The target was an antibiotic biosynthesis monooxygenase from Pseudomonadota, possibly one domain of a larger protein. Its binding site combined a helical surface with neighbouring strands bearing positively charged side chains. The binder was a nanobody, numbered here sequentially along its chain rather than by an antibody convention. All structures and effects on binding described here were computed, not measured in a laboratory.

Target sequence: MLHIAPQEIAMIVTVFRSRLKADAHADYFDLAPQMSALAQTMPGYISHKVFRAEDGERVIIVEFEDEAGQREWSLNVLHVSAKKQGRANFYAEYNVKVCQVLRESRFKADDS

Starting nanobody: EVQLVESGGGLVQAGGSLRLSCVASGIWSDLYEMAWYRQPPGNERDWVATIDGEKTYYADSVKGRFTVSRDNAKNTLYLQMNSLEPEDTATYYCWDSDDFIWGQGTLVTVSS

The predicted pose of the binder on its target:
């Protein structure tokens, strides 16, 4: 379904690509459910999902109903505090893109 | 939607063994990242072990004693717990980190 809302509200997709430091997996796993729970409480949260490349790269896609929800997530004190405490120190690298969805097409087969 | 149901908890003497199971509905791939966490009485939930495709990771407190594994044909995650100690007493939770879903938990009590 292609839909353009009259109020120009557009779904926002955050694409977070990252790699963990070689010795940081335990720290990452310890915090991951808490960060996931935080994201799920933000207004307009739709979903997020982790994908893993064979070479170890992680891609997290987080969807919000609009930019306001994504901005609220970005400003959340717990989210900011985790970054300020050097929780990114379990990352060897990362890249974040915040994207507006211009068009969407969906298909789901009926064998679930 | 995805649902997780743990089983296999119970009362066991120190030094004993238990195997926990977590049956997942809707999981079709052995590439899913799944994990075990535990919540000791009166404490916060702690990470125990993660399986991510073929790789496994363990908290320091359980290395050498616990083994996480998966049977994709049965959509089941296992935690083999050997050499149990009283400090292993906790409710054990299964976690689907791809879909961000917790199981209901299964209680393990280790008596001295």
């Amino acid at each position: 379904m292609l839909h353009i809302a009259p109020q120009e509200i557009a779904m926002i997709v955050t694409v977070f690509r990252s790699r963990l430091k070689a010795d940081a997996h335990a720290d990452y796993f310890d915090l991951a459910p808490q960060m996931s729970a935080l994201a799920q409480t933000m207004p307009g949260y739709i979903s997020h999902k982790v994908f893993r490349a064979e070479d170890g790269e992680r891609v997290i896609i987080v969807e919000f109903e609009d930019e306001a929800g994504q901005r609220e997530w970005s400003l959340n004190v717990l989210h900011v505090s985790a970054k300020k405490q050097g929780r990114a120190n379990f990352y060897a690298e990362y890249n974040v893109k915040v994207c507006q969805v211009l068009r969407e097409s969906r298909f789901k087969a009926d064998d679930s | 939607e995805v649902q997780l149901v743990e089983s296999g908890g119970g009362l066991v003497q120190a030094g004993g063994s238990l195997r926990l199971s977590c049956v997942a509905s809707g999981i079709w791939s052995d590439l899913y990242e799944m994990a075990w966490y535990r919540q000791p009485p009166g404490n916060e939930r702690d990470w125990v072990a993660t399986i991510d495709g073929e790789k496994t990771y363990y908290a320091d407190s359980v290395k050498g004693r616990f083994t996480v594994s998966r049977d994709n044909a049965k959509n089941t995650l296992y935690l083999q717990m050997n050499s149990l100690e009283p400090e292993d007493t906790a409710t054990y939770y299964c976690w689907d980190s791809d879909d961000f879903i917790w199981g209901q938990g299964t209680l393990v009590t280790v008596s001295s």

In the starting model, the nanobody's Trp47, Thr50 and Tyr57 gathered around the target's helical Phe29, while its Tyr37, Trp95 and Trp102 lay against target Pro33. Acidic residues from its three binding loops, CDR1 to CDR3, paired with Lys49, Arg52 and Arg58 on the target's strands.

## Variant 1: Thr50Leu

The Thr50Leu variant brought a predicted loss of affinity. Thr50, in CDR2, had rested against target Phe29, and with leucine there the nanobody could not be placed reliably. Leucine often suits an aromatic neighbour, but may have been too bulky here. The starting design remained the running best.

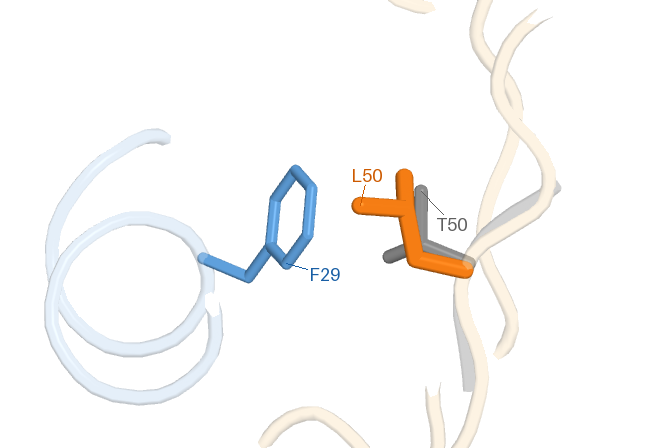
Thr50Leu beside target Phe29, with the variant overlaid on the earlier pose, the old side chain gray, the new one orange and the target blue. Each close-up shows one of several predicted models, with close polar atoms joined by dashes; a bond that most other predictions lack is treated as absent in the text.

## Variant 2: Asp99Ser

With Asp99Ser, predicted binding stayed about level. Asp99, in CDR3, had formed a salt bridge with target Lys49, whereas serine made no consistent contact. The bridge apparently added little in this design, as often happens when water competes for the charges. The change was not kept.

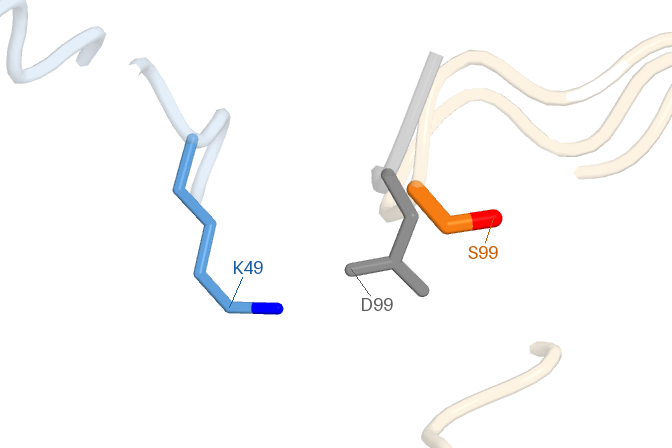
Asp99Ser shown with target Lys49.

## Variant 3: Ser97Met and Asp98Asn

One would expect the variant with Ser97Met and Asp98Asn to bind more tightly than the running best. In CDR3, Ser97 had only grazed target Val50, while the longer, hydrophobic methionine reached target Phe29. Asn98 gave up aspartate's salt bridge with target Arg52 but hydrogen-bonded to the backbone of Val50, both through its side chain and backbone to backbone. The nanobody's Glu33 also stopped resting against Arg52.

The new packing and hydrogen bonds plausibly outweighed these losses, though neither change could be credited alone. Both entered the running best.

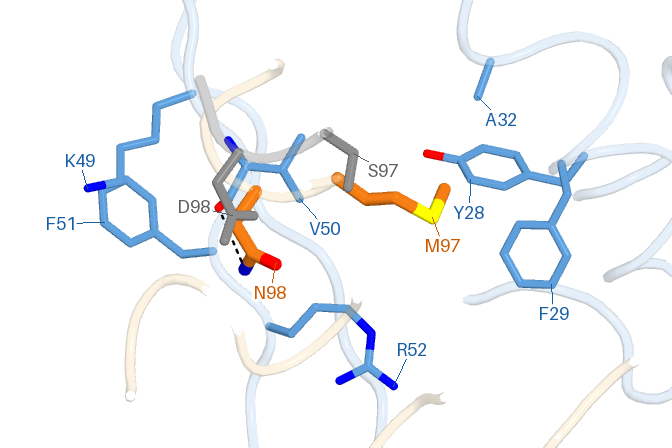
Ser97Met and Asp98Asn among target residues including Phe29, Val50 and Arg52.

## Variant 4: Tyr57Gly and Asp99Glu

Together, Tyr57Gly and Asp99Glu were predicted to reduce affinity sharply. Glycine removed the CDR2 ring that had covered target His25 and Phe29, while glutamate lengthened the acid facing target Lys49. No dependable pose emerged, so the lost ring was only a suspect. Both changes were dropped.

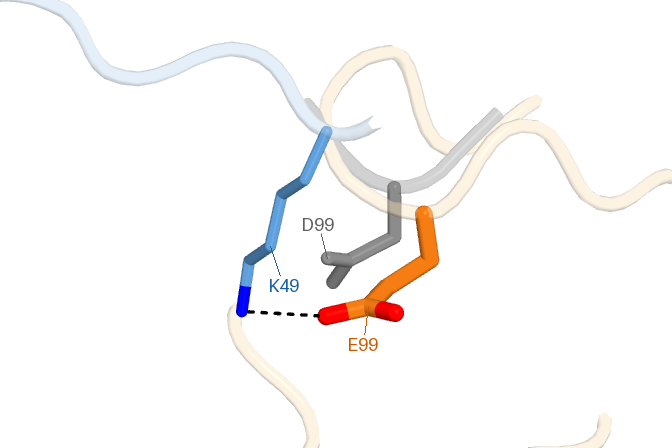
Asp99Glu shown with target Lys49.

## Variant 5: Tyr32Glu and Tyr57Thr

Combining Tyr32Glu with Tyr57Thr gave a large predicted loss, and the pair was discarded. Tyr32, in CDR1, had made no lasting target contact, whereas Tyr57 had lain against target His25 and Phe29. The variant's placement was uncertain. Threonine was probably too small to replace the ring, although the new charge could also have disturbed CDR1.

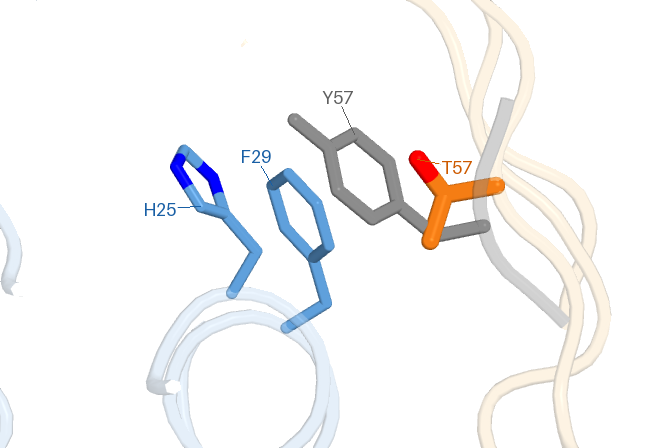
Tyr57Thr shown with target His25 and Phe29.

## Variant 6: Phe100Gln

With Phe100Gln, predicted binding went up. This CDR3 phenylalanine had touched the target's Ser36, His48, Lys49 and Val50. Glutamine kept the packing against His48 and formed a hydrogen bond with Ser36. A neutral amide seemingly suited this partly polar patch better than a broad hydrophobic ring. The variant became the running best.

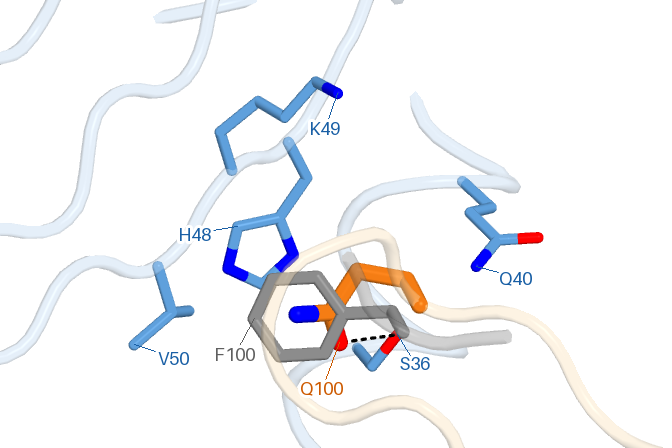
Phe100Gln among target Ser36, Gln40, His48, Lys49 and Val50.

## Variant 7: Asp52Glu and Tyr57Asp

One would expect Asp52Glu with Tyr57Asp to bind far more weakly than the running best. In CDR2, Asp52 had paired with target Arg52, and Tyr57 had covered target His25 and Phe29. The model settled on no convincing arrangement afterwards. A short, charged side chain beside Phe29 was a plausible cause, but the changes were not separated, and neither was kept.

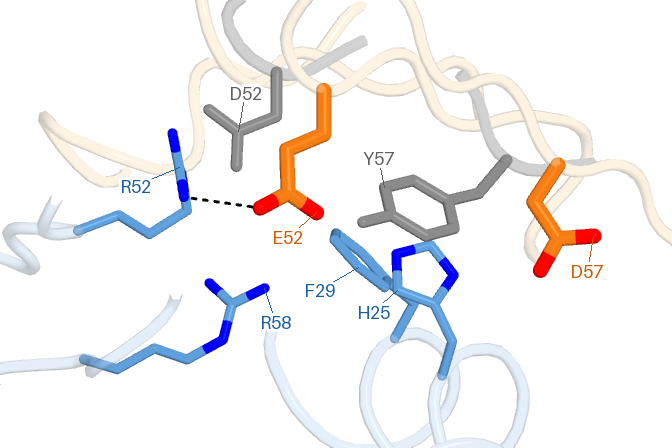
Asp52Glu and Tyr57Asp with target His25, Phe29, Arg52 and Arg58.

## Variant 8: Tyr57Phe

Tyr57Phe was predicted to roughly preserve affinity. Phenylalanine lay against target His25 and Phe29 just as tyrosine had, suggesting that the ring did the work and the hydroxyl mattered little. The running best kept its tyrosine.

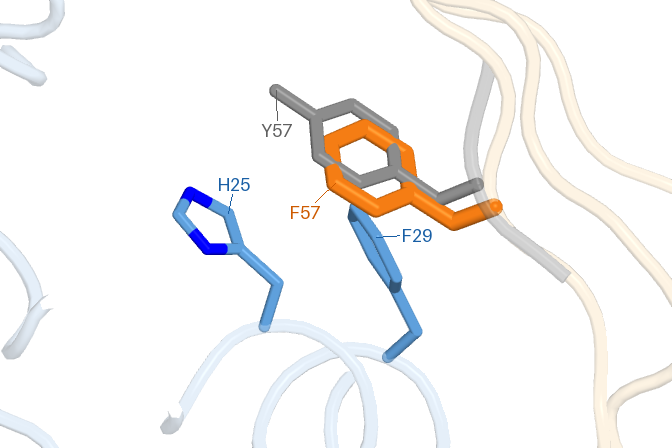
Tyr57Phe shown with target His25 and Phe29.

## Variant 9: Asp52Glu and Gln100Pro

The variant with Asp52Glu and Gln100Pro showed a predicted loss. Glu52 kept the salt bridge to target Arg52 and added another to Arg58, and the nanobody's Asn98 gained packing against target Val50. Proline still touched target His48 but lost the hydrogen bond to Ser36. That loss, or proline's constraint on the loop, may have outweighed the gains. The pair was set aside.

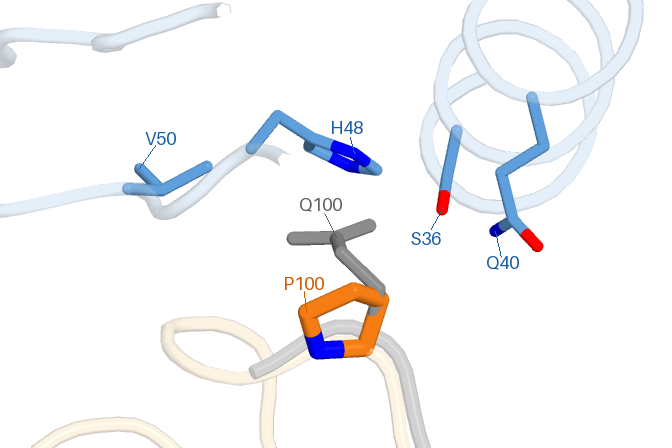
Gln100Pro with target Ser36, Gln40, His48 and Val50.

## Variant 10: Gln100Asp

With Gln100Asp, predicted binding fell steeply. Aspartate stayed against target His48 but hydrogen-bonded to Gln40 instead of Ser36. That swap alone hardly explained so large a drop, and partly shielding a charge from water may have added a cost. Glutamine stayed.

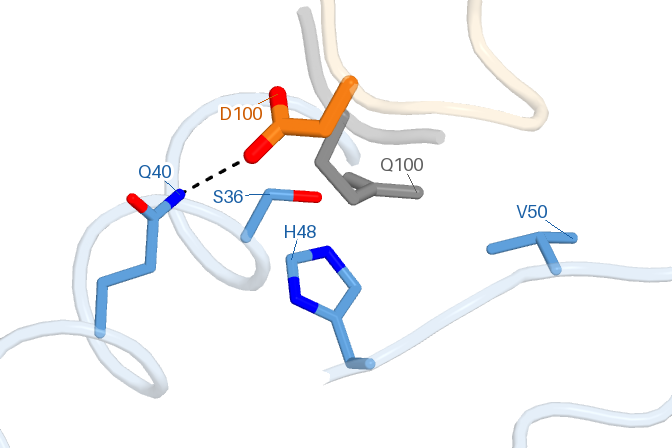
Gln100Asp with target Ser36, Gln40, His48 and Val50.

## Variant 11: Asp52Val and Tyr57Lys

One would expect Asp52Val with Tyr57Lys to bind much less tightly than the running best. Valine removed the charge that had paired with target Arg52, and lysine replaced the ring against target His25 and Phe29. Either could have been responsible, and the modelled pose was too uncertain to tell. Neither was carried forward.

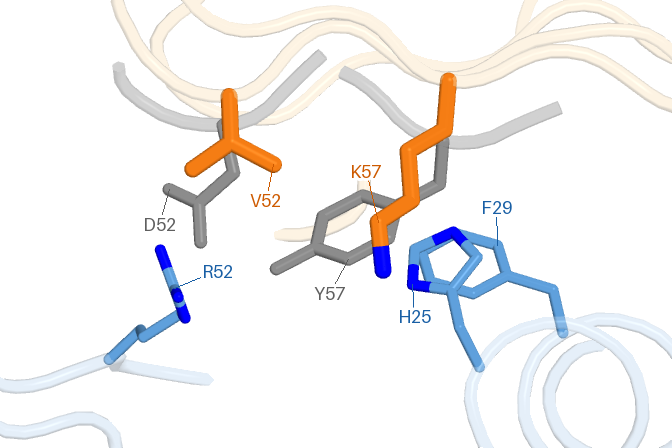
Asp52Val and Tyr57Lys with target His25, Phe29 and Arg52.

## Variant 12: Tyr57Lys and Asp99Asn

Tyr57Lys with Asp99Asn was predicted to reduce affinity greatly. Lysine touched target His25 but no longer Phe29, and asparagine turned the salt bridge with target Lys49 into a hydrogen bond. Elsewhere, the nanobody's Ala35 met Phe29 and its Gln100 met target Val50, while its Trp95 left target Ala32. Since serine had been tolerated at position 99 earlier, the missing ring was the likelier cause. The running best was unchanged.

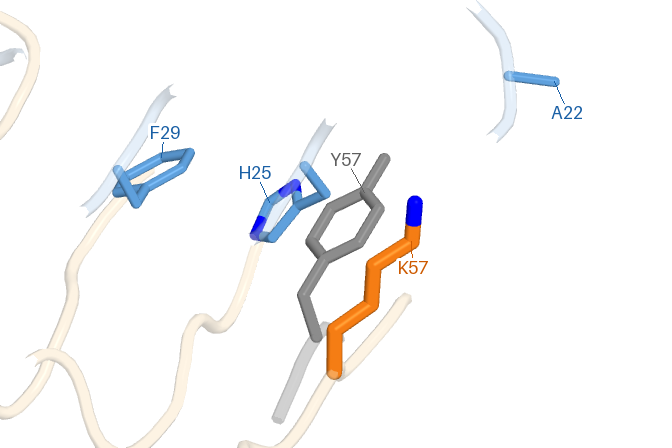
Tyr57Lys with target Ala22, His25 and Phe29.

## Variant 13: Tyr57Phe and Gln100His

Pairing Tyr57Phe with Gln100His left predicted affinity near parity. Phe57 maintained the contacts with target His25 and Phe29. Like glutamine, His100 hydrogen-bonded to target Ser36 and lay against His48, and it added a hydrogen bond to His48 and packing on Ser36. Histidine thus looked like a workable substitute, but the variant did not replace the running best.

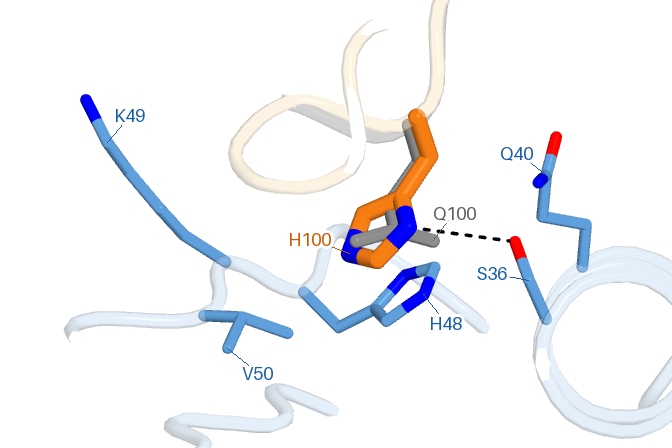
Gln100His among target Ser36, Gln40, His48, Lys49 and Val50.

## Variant 14: Tyr57Gln

With Tyr57Gln, predicted binding went down. Glutamine still reached target His25 but lost Phe29. Because this change came alone, it gave the clearest evidence that position 57 benefited from a ring spanning both residues. Tyrosine was retained.

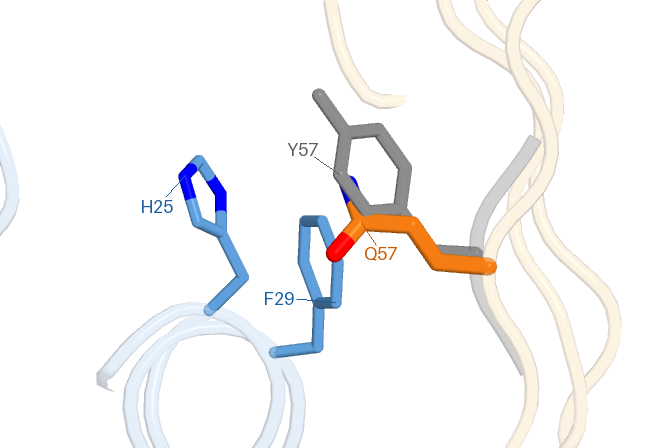
Tyr57Gln shown with target His25 and Phe29.

## Variant 15: Asn98Glu and Gln100Pro

One would expect Asn98Glu with Gln100Pro to bind more weakly than the running best. Glu98 kept the backbone-to-backbone bond with target Val50 but lost the side-chain bond, as glutamate normally has no hydrogen to donate there. Pro100 touched target His48 without bonding to Ser36, and the nanobody's Asp99 lost its bridge to target Lys49. The thinner polar network probably accounted for the decline, and both changes were left behind.

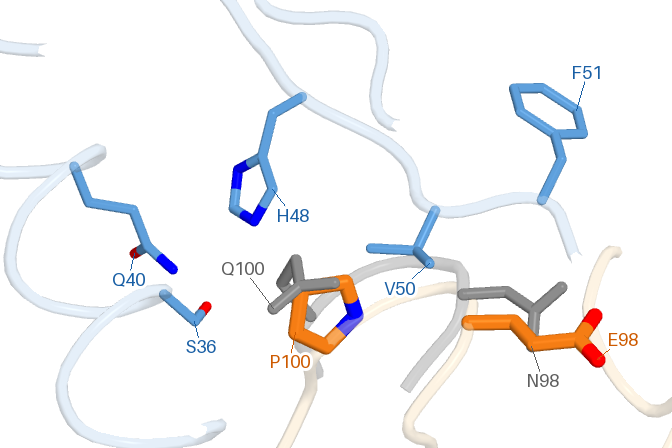
Asn98Glu and Gln100Pro with target Ser36, Gln40, His48, Val50 and Phe51.

## Variant 16: Glu33Asp and Asp52Glu

Glu33Asp with Asp52Glu was predicted to enhance affinity. In CDR1, the shorter Asp33 paired with target Arg52, whereas Glu33 had paired with Arg58. In CDR2, the longer Glu52 bridged both arginines and also reached target Phe29. The exchanged lengths seemed complementary, though neither change was tried alone. Both were kept.

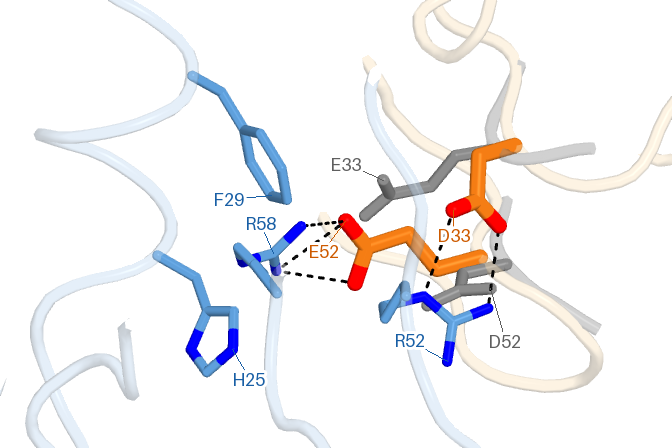
Glu33Asp and Asp52Glu with target His25, Phe29, Arg52 and Arg58.

## What the predictions favored

This last variant was the overall best, carrying Glu33Asp, Asp52Glu, Ser97Met, Asp98Asn and Phe100Gln. Its interface was modelled with confidence, and it was predicted to bind far better than the starting nanobody.

Final nanobody: EVQLVESGGGLVQAGGSLRLSCVASGIWSDLYDMAWYRQPPGNERDWVATIEGEKTYYADSVKGRFTVSRDNAKNTLYLQMNSLEPEDTATYYCWDMNDQIWGQGTLVTVSS

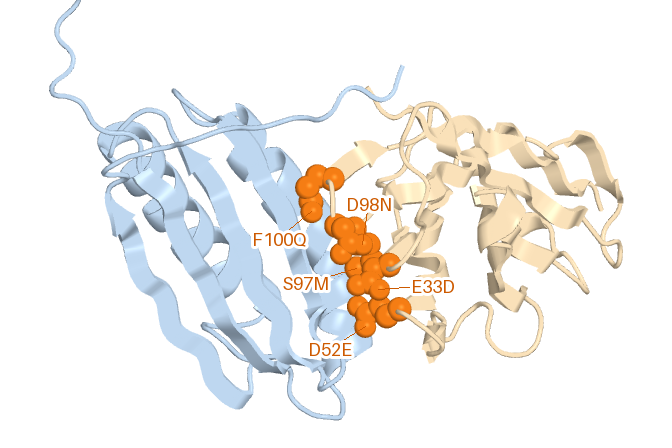
The final complex, with the target pale blue, the nanobody pale orange and the side chains that differ from the start as orange spheres.

On the target's helical surface, the predictions favored covering Phe29, with tyrosine or phenylalanine at binder position 57, threonine over leucine at 50 and, as part of a pair of changes, methionine at 97. The nanobody's Tyr37, Trp47, Trp95 and Trp102 also lay on this surface but were never varied.

Along the strands, they favored Asp33 and Glu52 together facing target Arg52 and Arg58, and Asn98 bonding to the backbone of target Val50. Binder position 100 did best with a polar side chain, glutamine or histidine, able to reach target Ser36. The salt bridge from Asp99 to target Lys49 appeared dispensable, at least in the starting design.

The choices to avoid, by these predictions, were a non-aromatic residue at binder position 57, leucine at 50, aspartate at 100 and, less certainly, proline at 100.